A minibinder against a bacterial UspA family protein

An exposed strand edge poses a mixed problem in recognition: its backbone offers hydrogen bonds, while the side chains around it may call for nonpolar cover in one place and a countercharge in the next. The site on this bacterial nucleotide-binding universal stress protein of the UspA family combined such a strand with neighbouring helices and loops.

Target sequence: MLKILIAVDGSELSLDGVHHALALVRQGLKASIVLANVQEPATLYELVTTRDPDLIAAASLEAGDHLMASARALLDAAGVAYETDVGVGDVAHTLVDMIERSGSDMIVIGAKGQGAISSALLGSVSQEVAHASPVPVTIVKHADPRDASDGDMAEDVPD

Starting binder, 83 residues: SDYYYEKTRRLYLDLLEGIEGFEVRMDGPDVAVVVAKDPETARRVLRRLARALLLGDSPEARRLRRLYERRGGRAVFYVKTRN

This is the structural model for those sequences.
């Protein structure tokens, strides 16, 4: 059984990874999931140093919690076994640490992009993880409506 | 070695005073894994530890911050949920 770590959170990380893993499971892949979320202290520090209690309550912890809840709901509905792992630290280094600690066989991360291959299509986190990961990295893209002319069948690997 | 392991584990238990439904496991001397019984407990644990790290002024919070700084910004705790 493969253990797949899926990064959920941030502008460069999304639920697309969960959808991709579920599509593979529906095709017969035997897998268990680690849902990983990393909260960066620099982002939280700015939010929590304001004196506005409403801003503190809306800190990144709540935003990450909403994304994690959505991911859990998708996996629950599919009956896929999973565990969750949340850390506070530098995102790329913490994700690599999570891979090693969990014994995951691969990591799935989302990417933002317009379909064409270029360094601008990968966020800094996905680039750093692809460089540093000790295991295979699957970067999940989704069709941009502005790239509708991309009828590339040979490149329709399971997202 | 064993002394630092238990002292760090106790730090997390002190920071999490008043919360129930979790256990603390150490992964080496510098990293704690907090296993919560459900997502709601995990959220309370994460919020408590994150606020201690970022805003805390107690001796326990300052120790947590020193651990974090020693790791160069790598996480010193993880929060997991049992299914």
């Amino acid at each position: 059984m493969l253990k797949i770590l899926i990064a959920v959170d941030g502008s460069e990380l999304s639920l697309d990874g969960v959808h991709h893993a579920l599509a593979l499971v529906r095709q017969g892949l035997k897998a268990s999931i680690v849902l990983a979320n990393v909260q960066e202290p620099a982002t939280l520090y700015e939010l929590v140093t304001t004196r506005d209690p409403d801003l503190i309550a809306a800190a990144s912890l709540e935003a990450g919690d909403h994304l994690m809840a959505s991911a859990r709901a998708l996996l629950d509905a599919a009956g896929v076994a999973y565990e969750t792992d949340v850390g506070v630290g530098d995102v790329a280094h913490t994700l690599v640490d999570m891979i090693e600690r969990s014994g995951s066989d691969m990591i799935v991360i989302g990417a933002k992009g317009q379909g064409a291959i270029s360094s601008a299509l990968l966020g800094s986190v996905s680039q750093e993880v692809a460089h540093a990961s000790p295991v295979p990295v699957t970067i999940v893209k989704h069709a941009d409506p502005r790239d509708a002319s991309d009828g590339d069948m040979a490149e329709d690997v399971p997202d | 070695s064993d002394y630092y392991y238990e002292k760090t584990r106790r730090l997390y238990l002190d920071l999490l005073e008043g919360i129930e439904g979790f256990e603390v496991r150490m992964d080496g001397p510098d990293v704690a894994v907090v296993v919560a019984k459900d997502p709601e407990t995990a959220r309370r644990v994460l919020r408590r530890l994150a606020r201690a790290l970022l805003l805390g002024d107690s001796p326990e919070a300052r120790r947590l911050r020193r651990l974090y700084e020693r790791r160069g910004g790598r996480a010193v705790f993880y929060v997991k949920t049992r299914n």

All structures and binding outcomes described here were computed, and none came from an experiment.

In the starting model, the binder's third strand paired with the target's strand around Val86. Its second helix lay against target Pro41, Leu61 and Asp65, and its third helix and the following loop reached target Asp90 and Asp97. Each mutant was made from the best design so far, the incumbent, and compared with it.

Binding was examined first for p.Lys80Glu, and the predicted result was a large loss. Binder Lys80, on the third strand, had formed salt bridges with target Glu83 and Asp85. The mutant had no reliable pose, plausibly because it set a carboxylate against an already acidic patch.

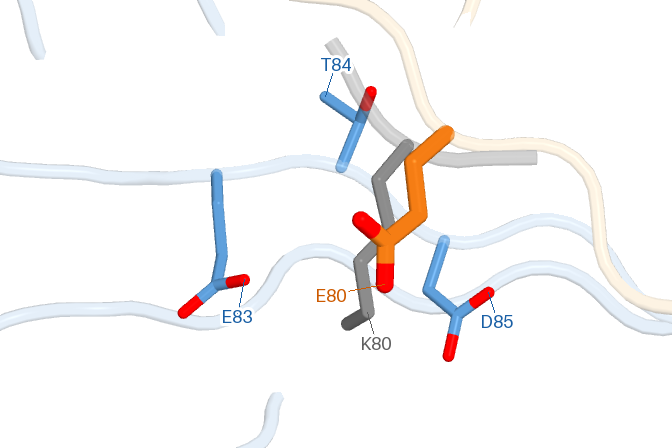
The p.Lys80Glu site with target Glu83, Thr84 and Asp85, showing, as in every close-up, the old side chain in gray, the new in orange and target residues in blue. Each close-up shows one of several predicted models, with close polar atoms joined by dashes; some don't hold up in repeat predictions, and the text doesn't count them.

In terms of predicted binding, p.Arg43Glu made the binder inferior to the incumbent. Arg43, in the binder's second helix, had rested against target Asp65 in a salt bridge. Glutamate put a like charge nearby, presumably turning attraction into repulsion.

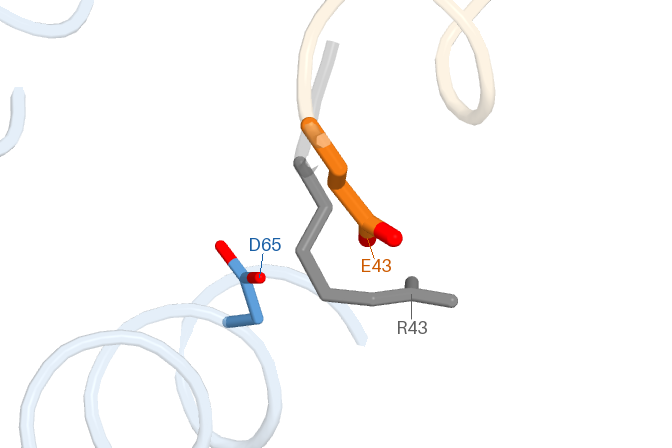
The p.Arg43Glu site with target Asp65.

With p.Tyr78Asp, binding was expected to be much poorer. Binder Tyr78 had reached from the third strand across target Asp85, Gly87, Thr94, Met98 and Arg101. No dependable pose emerged for the aspartate, which probably covered too little of this surface and brought negative charge near target Asp85.

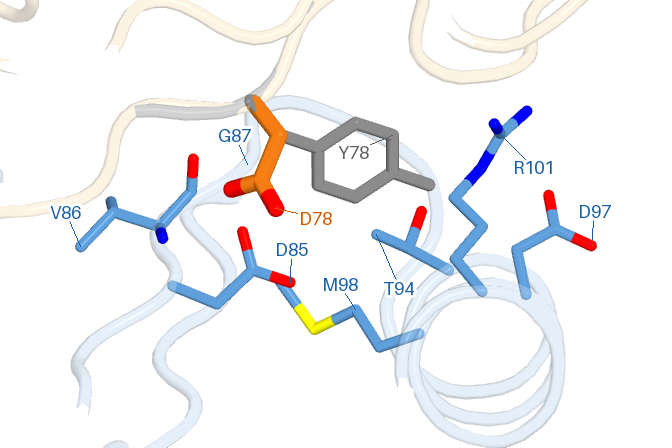
The p.Tyr78Asp mutant laid onto the earlier pose, with target residues including Asp85, Met98 and Arg101.

The double substitution p.Leu46Trp/p.Leu54Trp greatly weakened modelled binding. In the binder's second helix, Leu46 had touched target Leu61 and Val86, and Leu54 target Pro41 and Leu44. The complex could no longer be placed with confidence. Crowding was a possible cause, though neither tryptophan was tested alone.

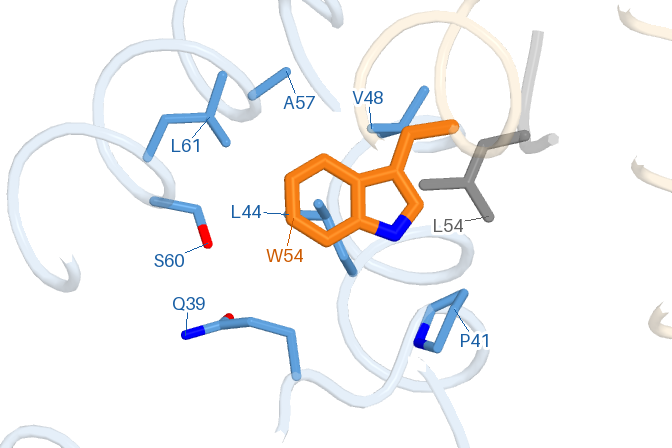
The p.Leu54Trp site with target residues including Pro41, Leu44 and Val48.

For p.Val31Trp/p.Tyr68Trp, the interface was predicted to bind far worse. Binder Val31, on the second strand, had only grazed target Arg101, while Tyr68, in the third helix, had lain against target Pro41 and Gly89. The pose became uncertain, and either larger ring could have been responsible.

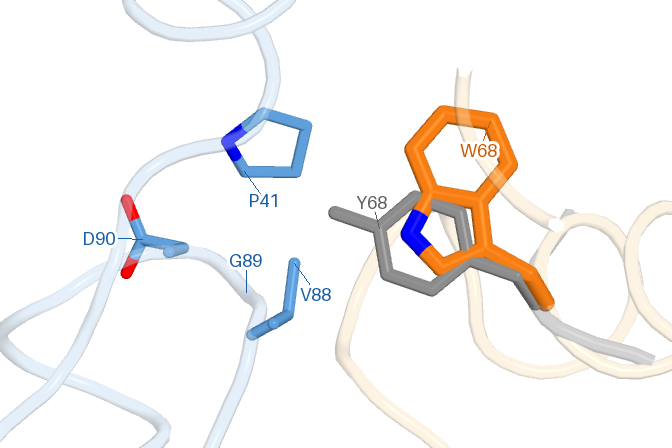
The p.Tyr68Trp site laid onto the earlier pose, with target Pro41, Val88, Gly89 and Asp90.

Carrying p.Tyr78Gly, the binder was expected to underperform the incumbent. Glycine gave up the ring's broad contact and merely brushed target Val86 and Arg101; binder Lys80 also lost its salt bridge to target Asp85. The penalty was smaller than with aspartate, suggesting that a misplaced charge cost more than an empty space.

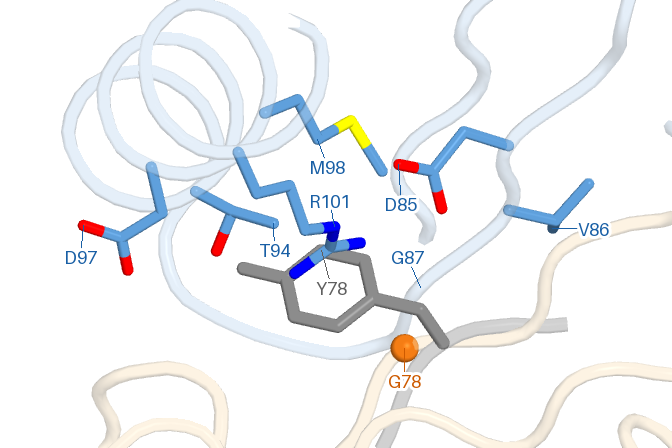
The p.Tyr78Gly site with target residues including Asp85, Val86 and Arg101.

When p.Arg43Tyr/p.Tyr68Arg was examined, the computed result was a loss. Binder Tyr43 settled against target Leu47, Ala57 and Leu61 but surrendered the salt bridge with target Asp65. Binder Arg68 scarcely reached target Pro41 and Asp90, where the ring had packed on the loops. The new nonpolar contacts apparently failed to repay these combined losses.

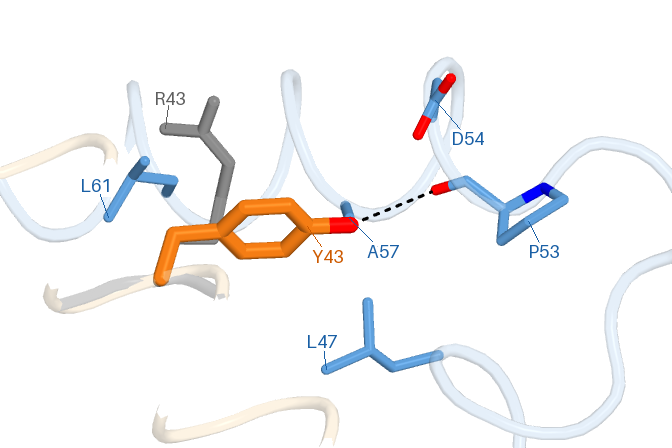
The p.Arg43Tyr site, with the old binder laid onto the new pose, near target Leu47, Ala57 and Leu61.

In predicted binding, p.Arg51Gln left the binder on par with the incumbent, which was retained. Neither side chain at this position in the second helix held a steady target contact, so removing the charge presumably cost little.

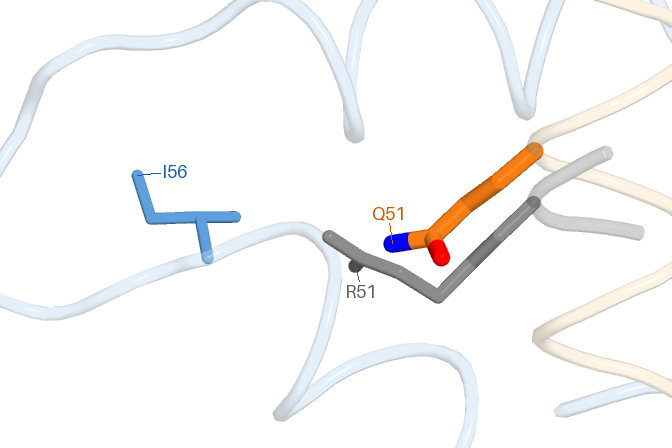
The p.Arg51Gln site with target Ile56.

With p.Ala50Asn/p.Val79Ala, binding was expected to be poorer. Binder Ala50, in the second helix, had just reached target Leu61, and asparagine only skimmed target Pro41, Ala57 and Val88. Binder Ala79 preserved the backbone hydrogen bond to target Val86. Some packing appeared elsewhere, but binder Leu55 left target Val48 and the bridge from binder Lys80 to target Asp85 disappeared. The two substitutions' effects could not be separated.

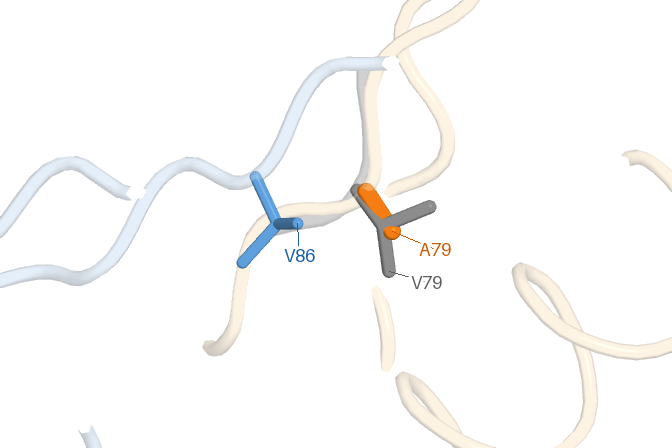
The p.Val79Ala site with target Val86.

On its own, p.Ala50Asp weakened predicted binding. The aspartate made only glancing contact with target Ala57, Leu61 and Val88, while binder Leu55 gained target Pro53. A short, charged side chain probably shed water in these nonpolar surroundings without gaining a partner.

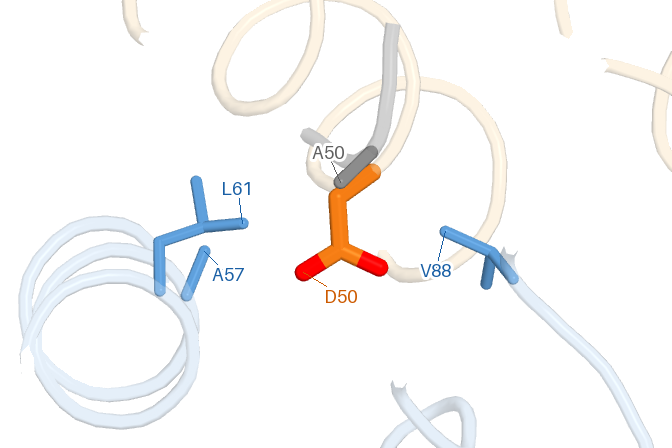
The p.Ala50Asp site with target Ala57, Leu61 and Val88.

For p.Tyr78Arg/p.Thr81Ser, the interface bound worse in the model. Binder Arg78 still touched target Met98 and Arg101 but lost target Gly87 and Thr94. It formed a salt bridge with target Asp85 while binder Lys80 lost its own, so the pairing seemed merely to change hands. Binder Ser81, on the same strand, kept the backbone hydrogen bond to target Thr84 but not threonine's additional one. Either change could have contributed.

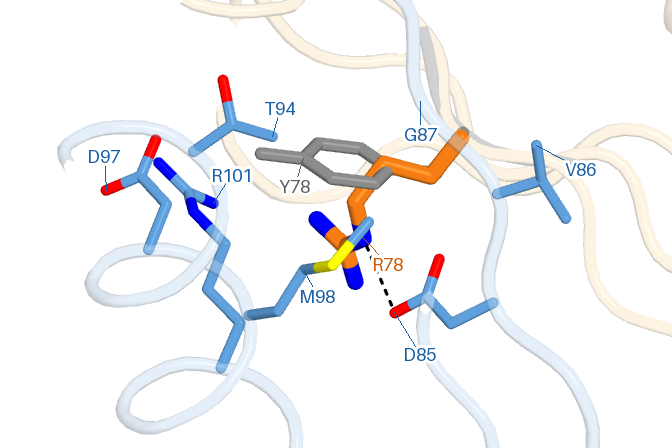
The p.Tyr78Arg site with target residues including Asp85, Thr94, Met98 and Arg101.

With p.Leu46Val/p.Leu55Phe included, the binder was predicted to outbind the incumbent, and both substitutions were carried forward. Binder Val46 retained target Val86 but released Leu61. At binder position 55, also in the second helix, leucine had touched target Val48, whereas phenylalanine spread over target Pro53, Asp54 and Ala57. The ring's broader cover was an attractive explanation, although no mutant isolated it.

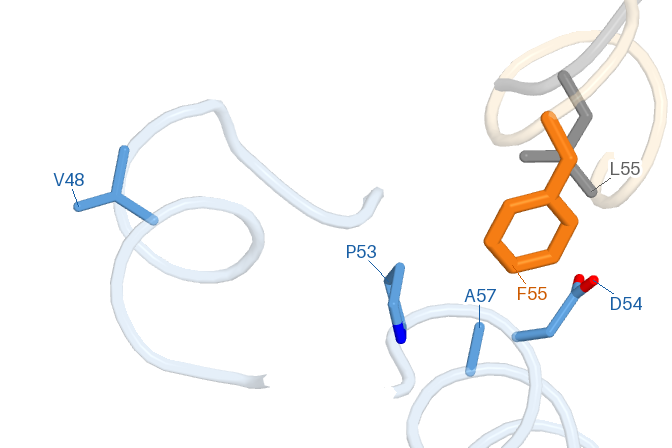
The p.Leu55Phe site with target Val48, Pro53, Asp54 and Ala57.

Binding was next examined for p.Leu54Val, and the predicted result was a gain, making it the incumbent. By then binder Leu54 packed only against target Pro41; valine reached target Leu44 and Tyr45 as well. The compact side chain may have let the helix sit closer, consistent with the earlier loss when tryptophan occupied this position.

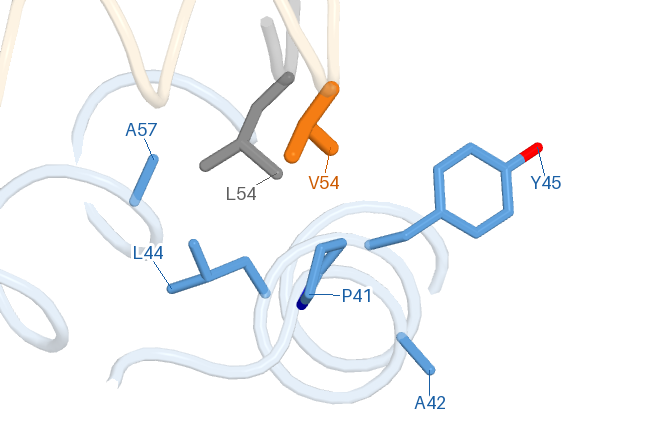
The p.Leu54Val site with target residues including Pro41, Leu44 and Tyr45.

As to modelled binding, p.Phe77Met made the binder far inferior to the incumbent. Phe77, on the binder's third strand, had rested on target Val88, and methionine yielded no trustworthy pose. A rigid ring may have braced the strand better than a flexible chain, but that contact alone hardly explained so large a loss.

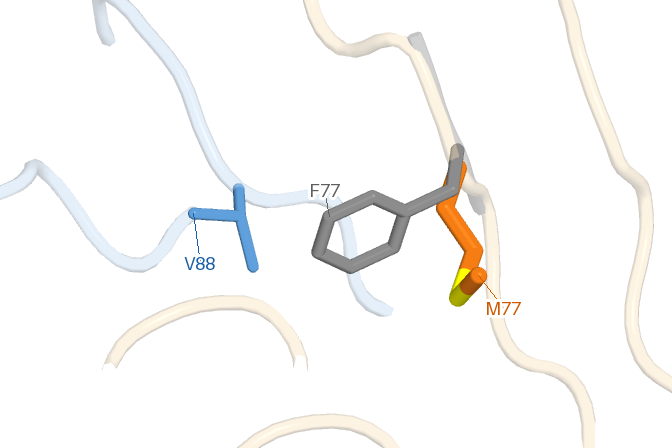
The p.Phe77Met site with target Val88.

With p.Ala50Tyr, binding was expected to be better, and this mutant became the incumbent. Binder Ala50 had touched only target Leu61. Tyrosine packed among target Gln39, Pro41, Ala57, Leu61 and Val88 and hydrogen-bonded to the backbone of target Glu40 and Ala42. Unlike asparagine or aspartate, it apparently had the reach to fill this nonpolar hollow and satisfy its polar tip. Nearby, binder Leu53 gained target Pro41, while binder Val54 and Phe55 gained target Leu47 at the expense of target Leu44, Tyr45 and Val48.

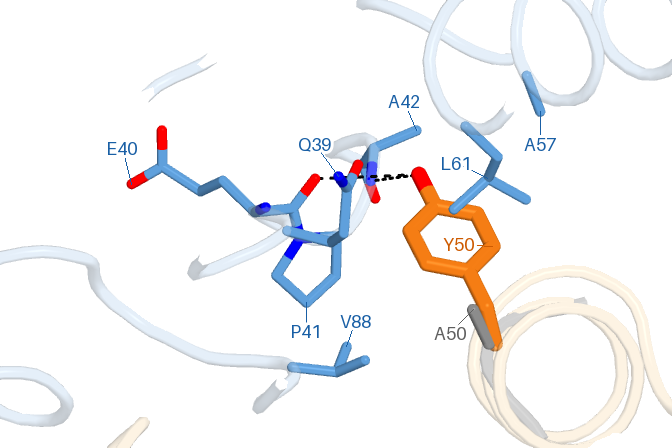
The p.Ala50Tyr site with target Gln39, Glu40, Pro41, Ala42, Ala57, Leu61 and Val88.

The pair p.Arg71Ser/p.Thr81Leu sharply weakened predicted binding. Arg71, in the binder's third helix, had formed a salt bridge with target Asp97, whereas serine found no lasting partner. Binder Thr81 had by then only brushed target Thr84; Leu81 made a backbone hydrogen bond with target Val86 in an altered pose. That bond had belonged to binder Val79, suggesting a slipped strand pairing, though neither substitution could be singled out.

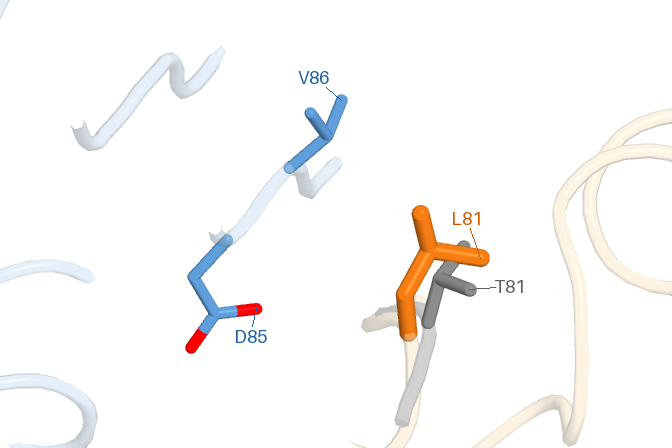
The p.Thr81Leu site, with the old binder laid onto the new pose, near target Asp85 and Val86.

For p.Val79Tyr, the interface was computed to bind far worse. Binder Tyr79 packed against target Leu61 and Val88, but the pose changed and its backbone hydrogen bond moved from target Val86 to Val88. Alanine had preserved the original pairing, so the bulky ring probably forced the strand out of register.

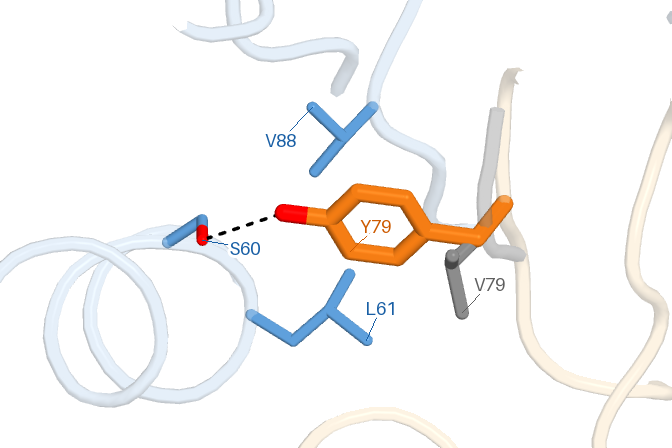
The p.Val79Tyr site, with the old binder laid onto the new pose, near target Ser60, Leu61 and Val88.

The best design carried p.Leu46Val/p.Ala50Tyr/p.Leu54Val/p.Leu55Phe, all in the second helix. It had a confidently modelled interface and was predicted to bind far better than the starting binder.

Final sequence: SDYYYEKTRRLYLDLLEGIEGFEVRMDGPDVAVVVAKDPETARRVVRRLYRALVFGDSPEARRLRRLYERRGGRAVFYVKTRN

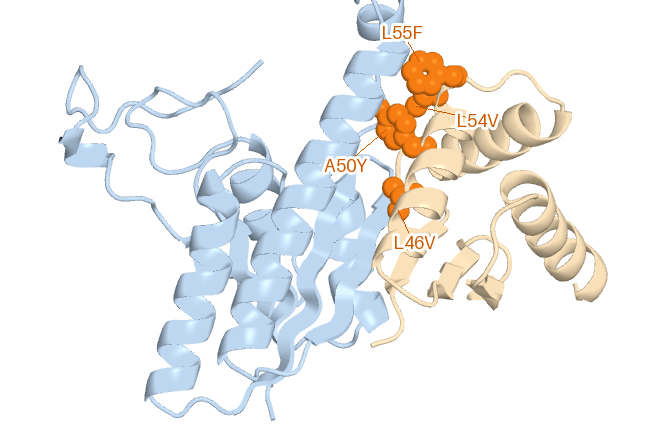
The final complex, with the target in pale blue, the binder in pale orange and side chains differing from the start as orange spheres.

The predictions favored a binder whose third strand stayed in register: Val79 paired with target Val86, aromatic Phe77 on target Val88, Tyr78 across target Thr94, Met98 and Arg101, and positive Lys80 facing target Glu83 and Asp85. The preferred design also kept binder Arg43 opposite target Glu62 and Asp65, Arg71 and Arg74 opposite target Asp97, and Tyr68 against the target's loops.

Along the binder's second helix, the models favored shape matching: a long aromatic with a hydrogen-bonding tip at 50, compact valine at 54 and, as a pair, valine at 46 with phenylalanine at 55. They disfavored carboxylates facing the target's acidic residues or nonpolar hollow, removal of the ring at 77 or 78, a bulky residue at 79, and the paired tryptophans at 46 and 54 or at 31 and 68.